The target was the antitoxin component of a HicB-family toxin-antitoxin system.

Target sequence: MIKSTNIMIISGHPASVVYESEIKAFRGQFLDVNGYCDFVADSIDGLQKEGAISLTEFIETCVEEGISPFKEEDKLKAFTLRYPAWLEARLNATVAAHAISKNQFIVQLLERELVTR

Starting nanobody, numbered sequentially along the chain: QLQLVESGGGLVQAGGSLRLSCTASGFAFAMGWFRQGPGKEREFVASIRSFGGSTYYADSVKGRFTISRDNAKNTLYLQMNSLKSEDTAVYYCAAGGRGFLPNLDKEKRYSYWGKGTRVTVSS

Computed backbone of the complex, before any changes:
Amino acid sequence: MIKSTNIMIISGHPASVVYESEIKAFRGQFLDVNGYCDFVADSIDGLQKEGAISLTEFIETCVEEGISPFKEEDKLKAFTLRYPAWLEARLNATVAAHAISKNQFIVQLLERELVTR
Amino acid sequence: QLQLVESGGGLVQAGGSLRLSCTASGFAFAMGWFRQGPGKEREFVASIRSFGGSTYYADSVKGRFTISRDNAKNTLYLQMNSLKSEDTAVYYCAAGGRGFLPNLDKEKRYSYWGKGTRVTVSS
């Protein structure tokens, strides 16, 4: 559960808001972006407007640079893995030696074989 | 339109120091310094983000130049130490809009530019 007293939703994206006394204004910062997407205003309506403009410019810049603008959600997929029984002892020994779960080990194997190529 | 006015340029002997200032007419999320020497293309010098204080420097100025910012005054500074003749240039203040990425050494990230202040380093 997220405890939030300073979060606004702007264009469907969460932004944190902090008062900055040096500039006598509020600073917003989007929480789910790959990079820095900040905005400043002195009112709630101003924060909505400036935040929307800042996010639009950020997305356009990301498209130009070929960068995904938003962090990926943690979406997990699942399937049942069935394997020959003779692998069980080796798998258990391996994951114990590395202090990781079977799931973590298998994910690491997939990443090694699918991403680094 | 955000307006930028540089000041602090001048003539200085090699090995000396100089401090440039740039006053902005409003708040900017990132600011930087670029320079153009005689017969050369404009090149990146240094940049800074308004929040978090992240700074970026060209290799040619690392350890000699320090960029800083006063958010309350909308003022950018460049402290230049151990100046060399190759530092002779017109120094431009630049300011970026919202939605910034780590690539603050690129001119295309900056929408607003000052008219420049001349720095001449004599030997």
């Amino acid at each position: 559960m997220i405890k939030s007293t300073n979060i606004m939703i702007i264009s469907g994206h969460p932004a944190s808001v902090v008062y900055e006394s040096e500039i006598k204004a509020f600073r917003g910062q989007f929480l789910d972006v790959n990079g820095y997407c900040d905005f400043v205003a002195d009112s709630i309506d101003g924060l909505q407007k400036e935040g929307a403009i800042s996010l639009t410019e950020f997305i356009e810049t990301c498209v130009e640079e070929g960068i995904s603008p938003f962090k990926e959600e943690d979406k997990l997929k699942a399937f049942t893995l069935r394997y020959p029984a003779w692998l069980e002892a080796r798998l258990n020994a391996t994951v114990a030696a590395h202090a990781i779960s079977k799931n973590q080990f298998i994910v690491q194997l997939l990443e090694r074989e699918l991403v680094t190529r | 339109q955000l307006q930028l006015v540089e000041s602090g340029g001048g003539l200085v002997q090699a090995g000396g120091s100089l401090r440039l200032s740039c006053t902005a007419s409003g708040f900017a999320f990132a600011m930087g310094w670029f320079r153009q020497g005689p017969g050369k293309e404009r090149e990146f010098v240094a940049s800074i983000r308004s929040f978090g204080g992240s700074t970026y420097y060209a290799d040619s100025v690392k350890g000699r130049f320090t960029i800083s910012r006063d958010n309350a005054k909308n003022t950018l500074y460049l402290q230049m130490n151990s100046l060399k003749s190759e530092d002779t240039a017109v120094y431009y203040c630049a300011a970026g809009g919202r939605g910034f990425l780590p690539n603050l050494d690129k001119e295309k990230r900056y929408s607003y530019w000052g008219k420049g202040t001349r720095v001449t380093v004599s030997s």

All structures and binding outcomes described here were predicted by computation, and none was measured in an assay.

## Round 1: R98H

R98H gave a predicted loss against the starting design, the first incumbent. In the binder's third complementarity-determining loop (CDR3), it replaced a long, positively charged side chain with a shorter, mostly neutral ring. Neither design could be placed reliably on the target, so no contact could explain the loss.

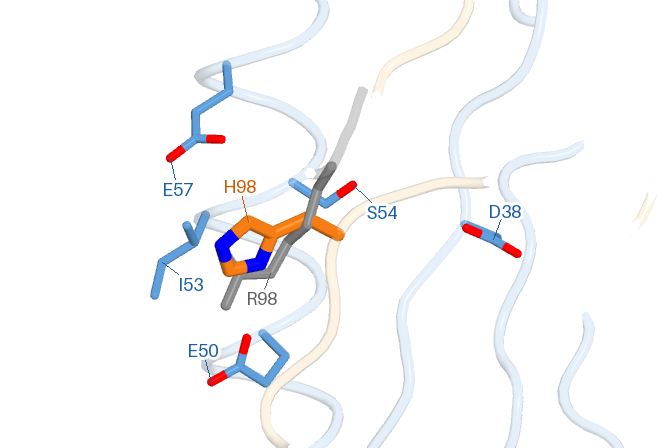
R98H near target Glu50, Ser54 and Glu57, with the old side chain in gray, the new one in orange and target residues in blue. Each close-up shows one of several predicted models, with close polar atoms joined by dashes; a bond that most other predictions lack is treated as absent in the text.

## Round 2: F100K

The prediction for F100K was a loss. An aromatic ring in CDR3 became a flexible, charged lysine, which is generally harder to bury. Losing hydrophobic surface may have mattered, but the binding mode was uncertain both before and after.

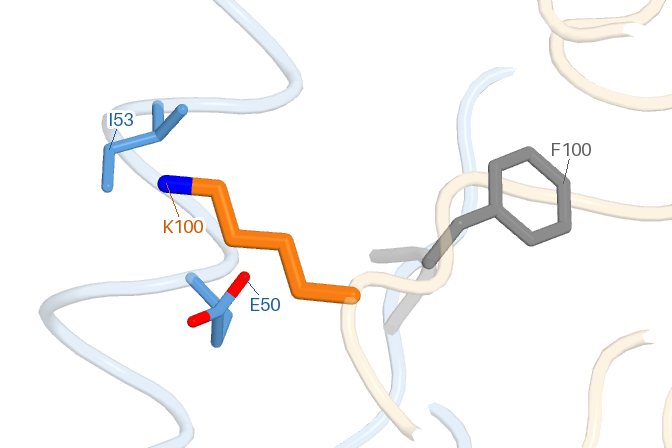
F100K beside target Glu50 and Ile53, with the old binder laid onto the new pose.

## Round 3: F51E+G99F

Together, F51E+G99F produced a predicted loss. The first mutation exchanged a CDR2 ring for an acid, and the second put a bulky side chain on a flexible CDR3 glycine. With no dependable pose, the loss could not be traced to either.

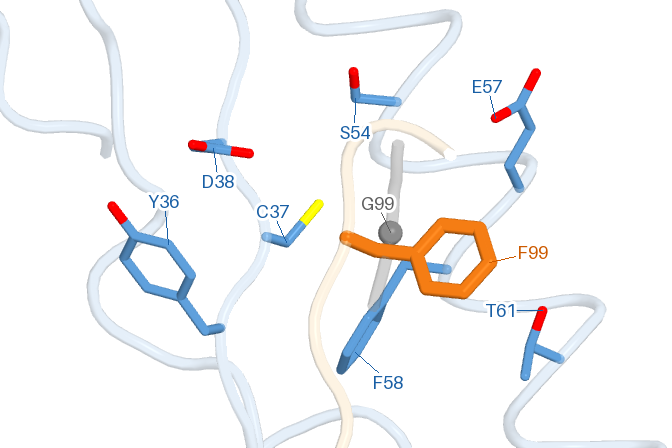
G99F among target residues including Tyr36, Asp38 and Phe58.

## Round 4: F27Y+F100L

F27Y+F100L came out as a predicted loss. Both mutations were fairly conservative, adding a hydroxyl to a CDR1 ring and trading a CDR3 ring for a branched hydrocarbon. The interface remained unresolved and offered no explanation.

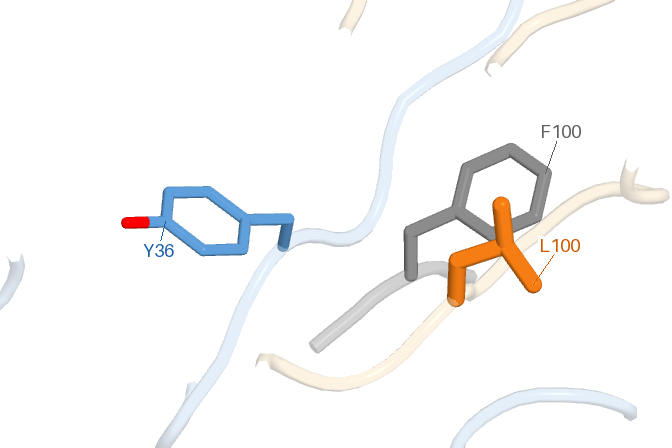
F100L beside target Tyr36, with the old binder superimposed on the new pose.

## Round 5: G97D+K108S

G97D+K108S left predicted binding essentially unchanged, and the starting design stayed the incumbent. Adding an acid and removing a lysine made CDR3 more negative, but the nanobody still had no well-defined placement on the target.

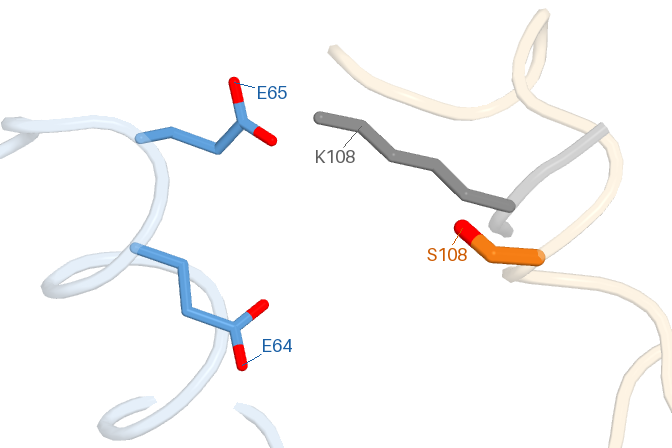
K108S with target Glu64 and Glu65.

## Round 6: R98A

A predicted loss followed R98A, which cut the binder's arginine back to a methyl group. Since histidine had also fallen short here, the charge or reach of Arg98 probably contributed something. The poses were too uncertain to identify a partner on the target.

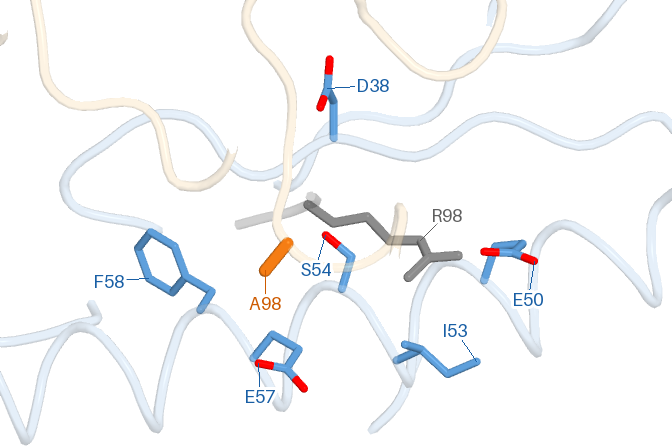
R98A with target residues including Glu50, Ser54 and Glu57.

## Round 7: S50Y

S50Y brought a predicted gain and became the incumbent. The nanobody now had a credible pose, in which the new Tyr50 in CDR2 hydrogen-bonded to Glu22 and rested against Ile23, both in a target loop. Tyrosine carries its hydroxyl farther than serine does and adds a broad nonpolar face, which plausibly suited this pairing of an acid with a hydrophobic neighbour.

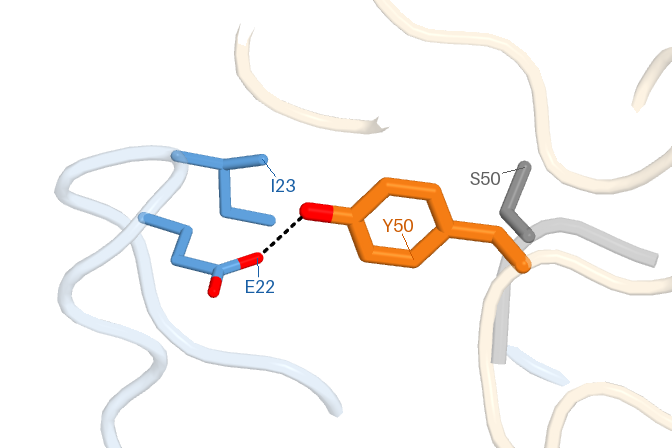
S50Y with target Glu22 and Ile23.

## Round 8: Y50R+F51N

Y50R+F51N caused a large predicted loss. In the incumbent, binder Tyr50 had engaged target Glu22 and Ile23, while binder Phe51 lay across Glu20, Arg27, Asp38 and Val40 on the target's strands. With both rings replaced by polar side chains, the pose was no longer reliable. Arginine might in principle have paired with the nearby acid, but the result suggested that aromatic surface in CDR2 was worth more. The two mutations' shares could not be separated.

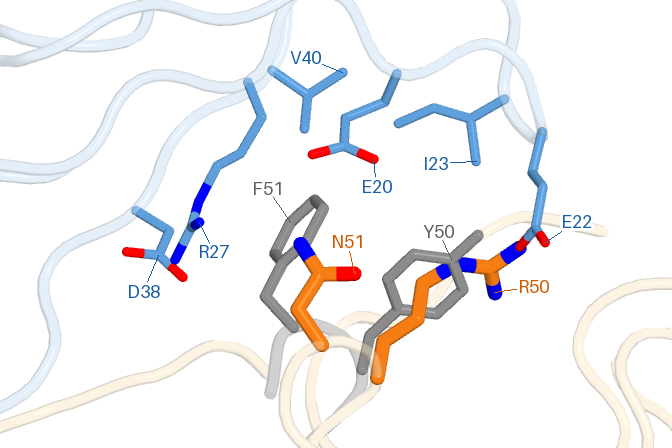
Y50R+F51N laid onto the earlier design's pose, with target Glu20, Glu22, Ile23, Arg27, Asp38 and Val40.

## Round 9: F51N+L101F

For F51N+L101F, the predicted loss was large. Binder Phe51 had covered the target's strands, and Leu101 in CDR3 had sat against target Thr61, Glu65 and Ile67, around the end of a helix. The variant could not be positioned with confidence. F51N was common to this round and the previous one, making it a suspect, but it was never tested alone, and a larger ring at 101 could also have fitted poorly.

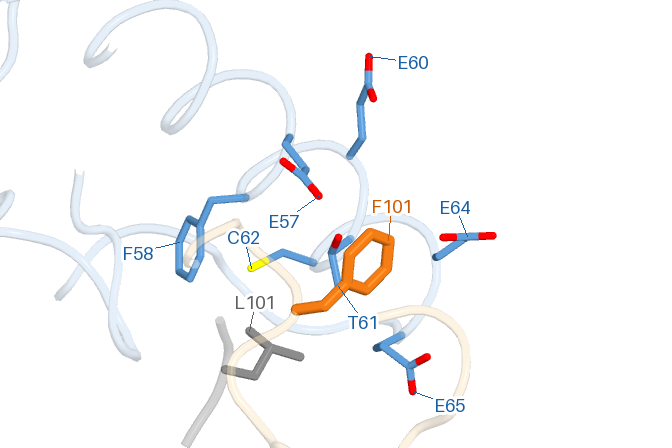
L101F laid onto the earlier design's pose, near target residues including Phe58, Thr61 and Glu65.

## Round 10: Y50F

Y50F made no appreciable difference to the prediction, so the incumbent kept its tyrosine. Removing the hydroxyl cost the hydrogen bond to target Glu22, while the ring still leaned on Ile23. The benefit of S50Y therefore seemed to have come mainly from the ring. An exposed hydrogen bond often adds little, because water can satisfy both partners.

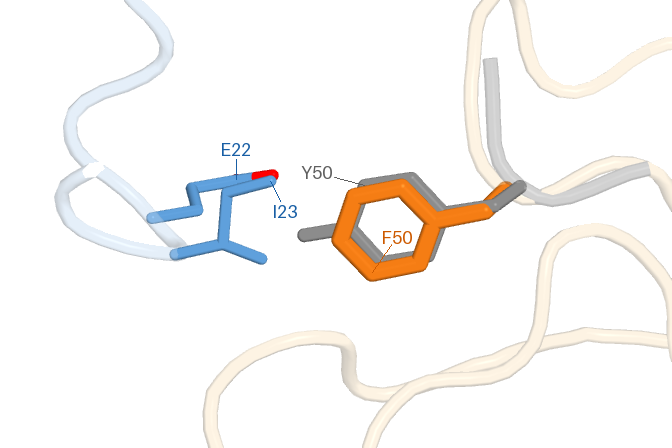
Y50F with target Glu22 and Ile23.

## Round 11: R49Y+P102I

R49Y+P102I delivered a large predicted gain, and both mutations were carried forward. In CDR2, Tyr49 preserved the arginine's packing against target Tyr36 and added a hydrogen bond to Asp38. In CDR3, Pro102 had only grazed target Tyr36, whereas Ile102 settled against Phe58, Thr61 and Ile67, a largely nonpolar patch suited to a branched hydrocarbon.

The effects spread along CDR3. Binder Gly99 formed a backbone-to-backbone hydrogen bond with target Asp38, binder Asn103 gained a hydrogen bond to Glu65, and binder Arg98 moved its packing from Ser54 to Glu57. In CDR2, Phe51 lost touch with target Val40. Removing proline's constraint may have let CDR3 seat itself better, although this round could not divide the credit.

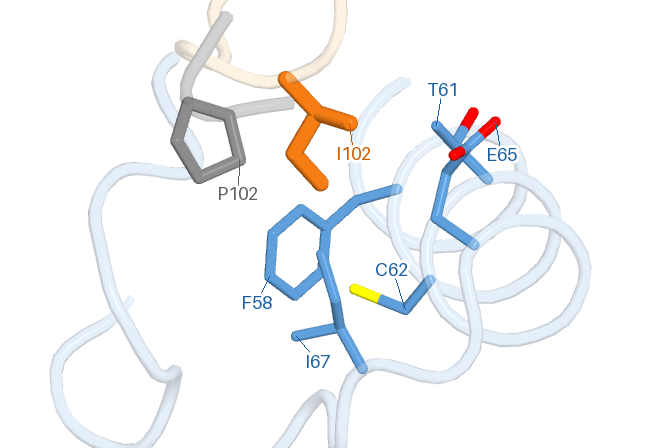
P102I with target residues including Phe58, Thr61 and Ile67, the old binder laid onto the new pose.

## Round 12: I102P+S111D

The pair I102P+S111D led to a predicted loss. The restored proline reached target Phe58 and Ile67 but lacked isoleucine's contact with Thr61, and new packing of binder Tyr49 and Phe51 against target Asp38 did not compensate. Binder position 111, late in CDR3, made no consistent contact as either serine or aspartate. Poorer filling of the patch was the likelier cause, though the added negative charge could have counted against the binder at this acidic site.

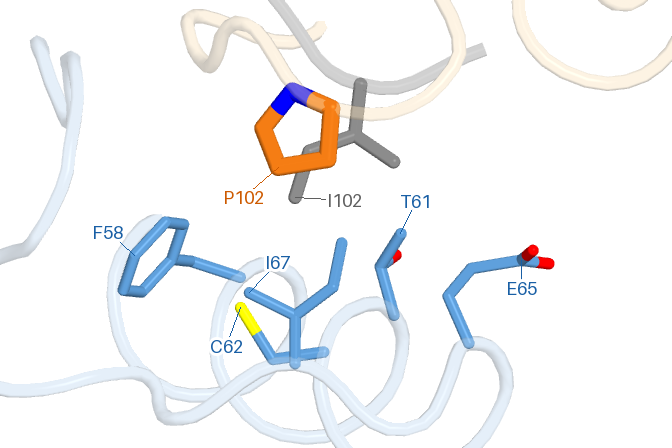
I102P with target residues including Phe58, Thr61 and Ile67.

## Round 13: Y50S

With Y50S, predicted binding stayed about level, and the incumbent was retained. Serine held neither of the tyrosine's contacts with target Glu22 and Ile23. Elsewhere, binder framework residue Ala72 came against target Glu22, and binder Asn103 lost its packing on Glu65. Reversing the gain of round 7 thus cost little, perhaps because the interactions acquired in round 11 now held the pose without that ring.

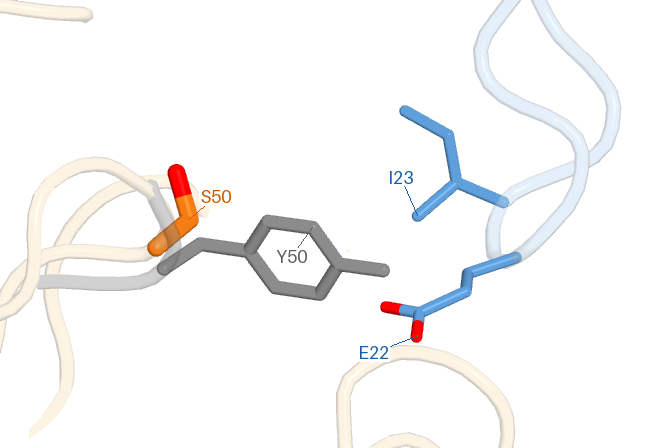
Y50S with target Glu22 and Ile23.

## Round 14: I102Y

I102Y registered a predicted loss. The tyrosine still touched target Phe58 and Ile67, exchanged Thr61 for Cys62, and hydrogen-bonded to the backbone of Asn34. The added bond did not make a better design. A long, flat ring with a polar tip apparently matched this patch less well than compact isoleucine.

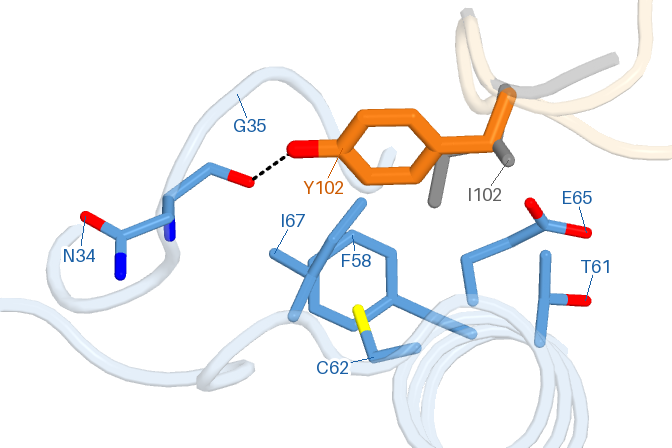
I102Y with target residues including Asn34, Phe58, Cys62 and Ile67.

## Round 15: F27R+F100Y

A large predicted loss came from F27R+F100Y. In CDR1, Phe27 had spanned target Ile23 and Val40, and the arginine retained only Val40. Binder Tyr100 kept the phenylalanine's contacts with Glu57, Phe58 and Thr61 on the target helix and added a hydrogen bond to Thr61.

Binder Phe51 picked up target Asp38 and Val40, but binder Tyr49 and Ile102 lost their packing on Tyr36 and Ile67, respectively. Placing a charge against aliphatic side chains was a plausible cause, though a cost from the new hydroxyl could not be excluded.

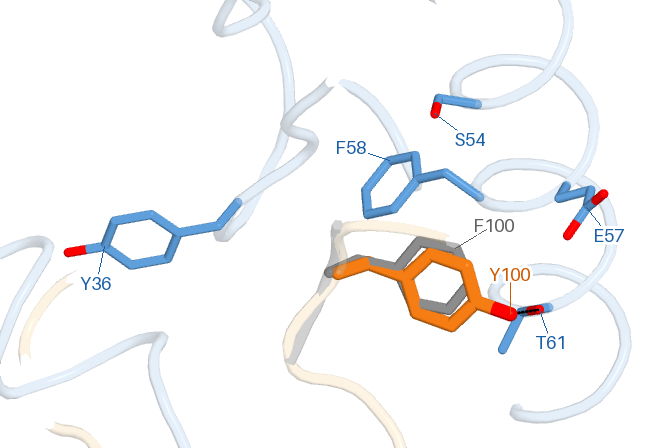
F100Y with target residues including Glu57, Phe58 and Thr61.

## Round 16: I102R

I102R resulted in a large predicted loss. Where isoleucine had nestled against target Phe58, Thr61 and Ile67, arginine merely brushed Ile67. The pose shifted, and binder Asn103 stopped packing against target Glu65. This single mutation suggested that the patch accommodated a long, charged side chain poorly, despite the acids nearby.

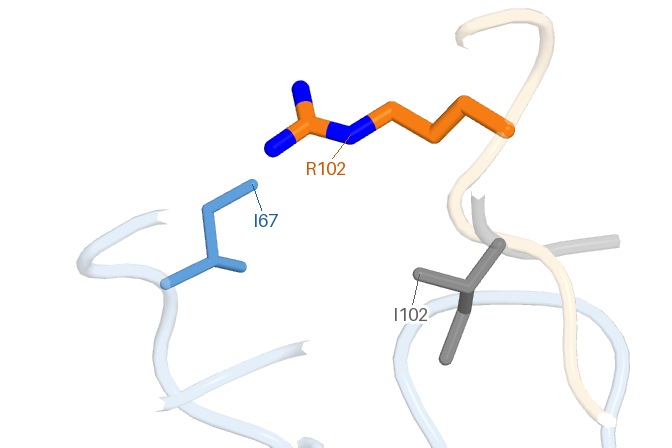
I102R beside target Ile67, with the old binder overlaid on the new pose.

## Round 17: A30V+G52D

A30V+G52D yielded a predicted gain and became the incumbent. In CDR2, Gly52 had made no lasting contact, whereas Asp52 both packed against target Tyr36 and hydrogen-bonded to it. Binder Arg98 also gained a hydrogen bond to target Ser54. A carboxylate is a good acceptor for a tyrosine hydroxyl, which made G52D the more obvious explanation. Position 30 in CDR1 had no stable target contact before or after, but valine could have helped indirectly by shaping the loop.

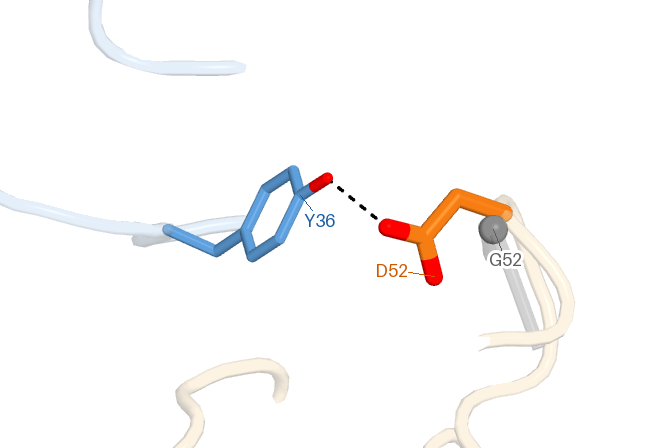
G52D with target Tyr36.

## The best design and what the target favored

The best design was that of round 17, which carried A30V+R49Y+S50Y+G52D+P102I. It showed a large predicted gain over the start and had a confidently modelled interface.

Final sequence: QLQLVESGGGLVQAGGSLRLSCTASGFAFVMGWFRQGPGKEREFVASIYYFDGSTYYADSVKGRFTISRDNAKNTLYLQMNSLKSEDTAVYYCAAGGRGFLINLDKEKRYSYWGKGTRVTVSS

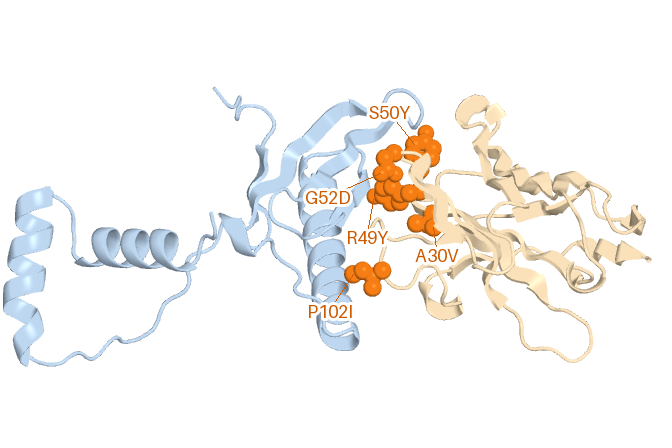
The whole final complex, with the target in pale blue, the binder in pale orange and side chains that differ from the start as orange spheres.

In CDR3, the predictions favored a compact hydrophobic side chain at 102, facing target Phe58, Thr61 and Ile67, with the binder's Phe100 ring on the same helix. Arginine was preferred at 98, where it ultimately formed salt bridges with target Glu50 and Glu57. Binder Gly99 supplied the backbone bond to target Asp38, Leu101 ended up against target Tyr36, and Asn103 offered a polar partner to target Glu65.

Across the target's strands and adjoining loops, the favored design used aromatic side chains. Binder Phe27 covered Ile23 and Val40, the unmutated Phe29 lay along Asp38, Phe39 and Val40, and Phe51 met Glu20, Ile23 and the target's own Arg27. Binder Tyr49 and Asp52 combined packing on target Tyr36 with hydrogen bonds, although each arrived with a second mutation. A ring at binder position 50 helped establish the pose but later appeared dispensable.

The predictions argued most directly against arginine or tyrosine at binder position 102, and, in the starting design, against histidine or alanine at 98 and lysine at 100. Paired mutations also cast doubt on proline at 102 and on polar or charged replacements for Phe27 and Phe51. Acidic as the site was, the predictions favored keeping its nonpolar patches covered by well-fitting nonpolar side chains, with charges and hydrogen bonds placed where they had a specific partner and left that packing intact.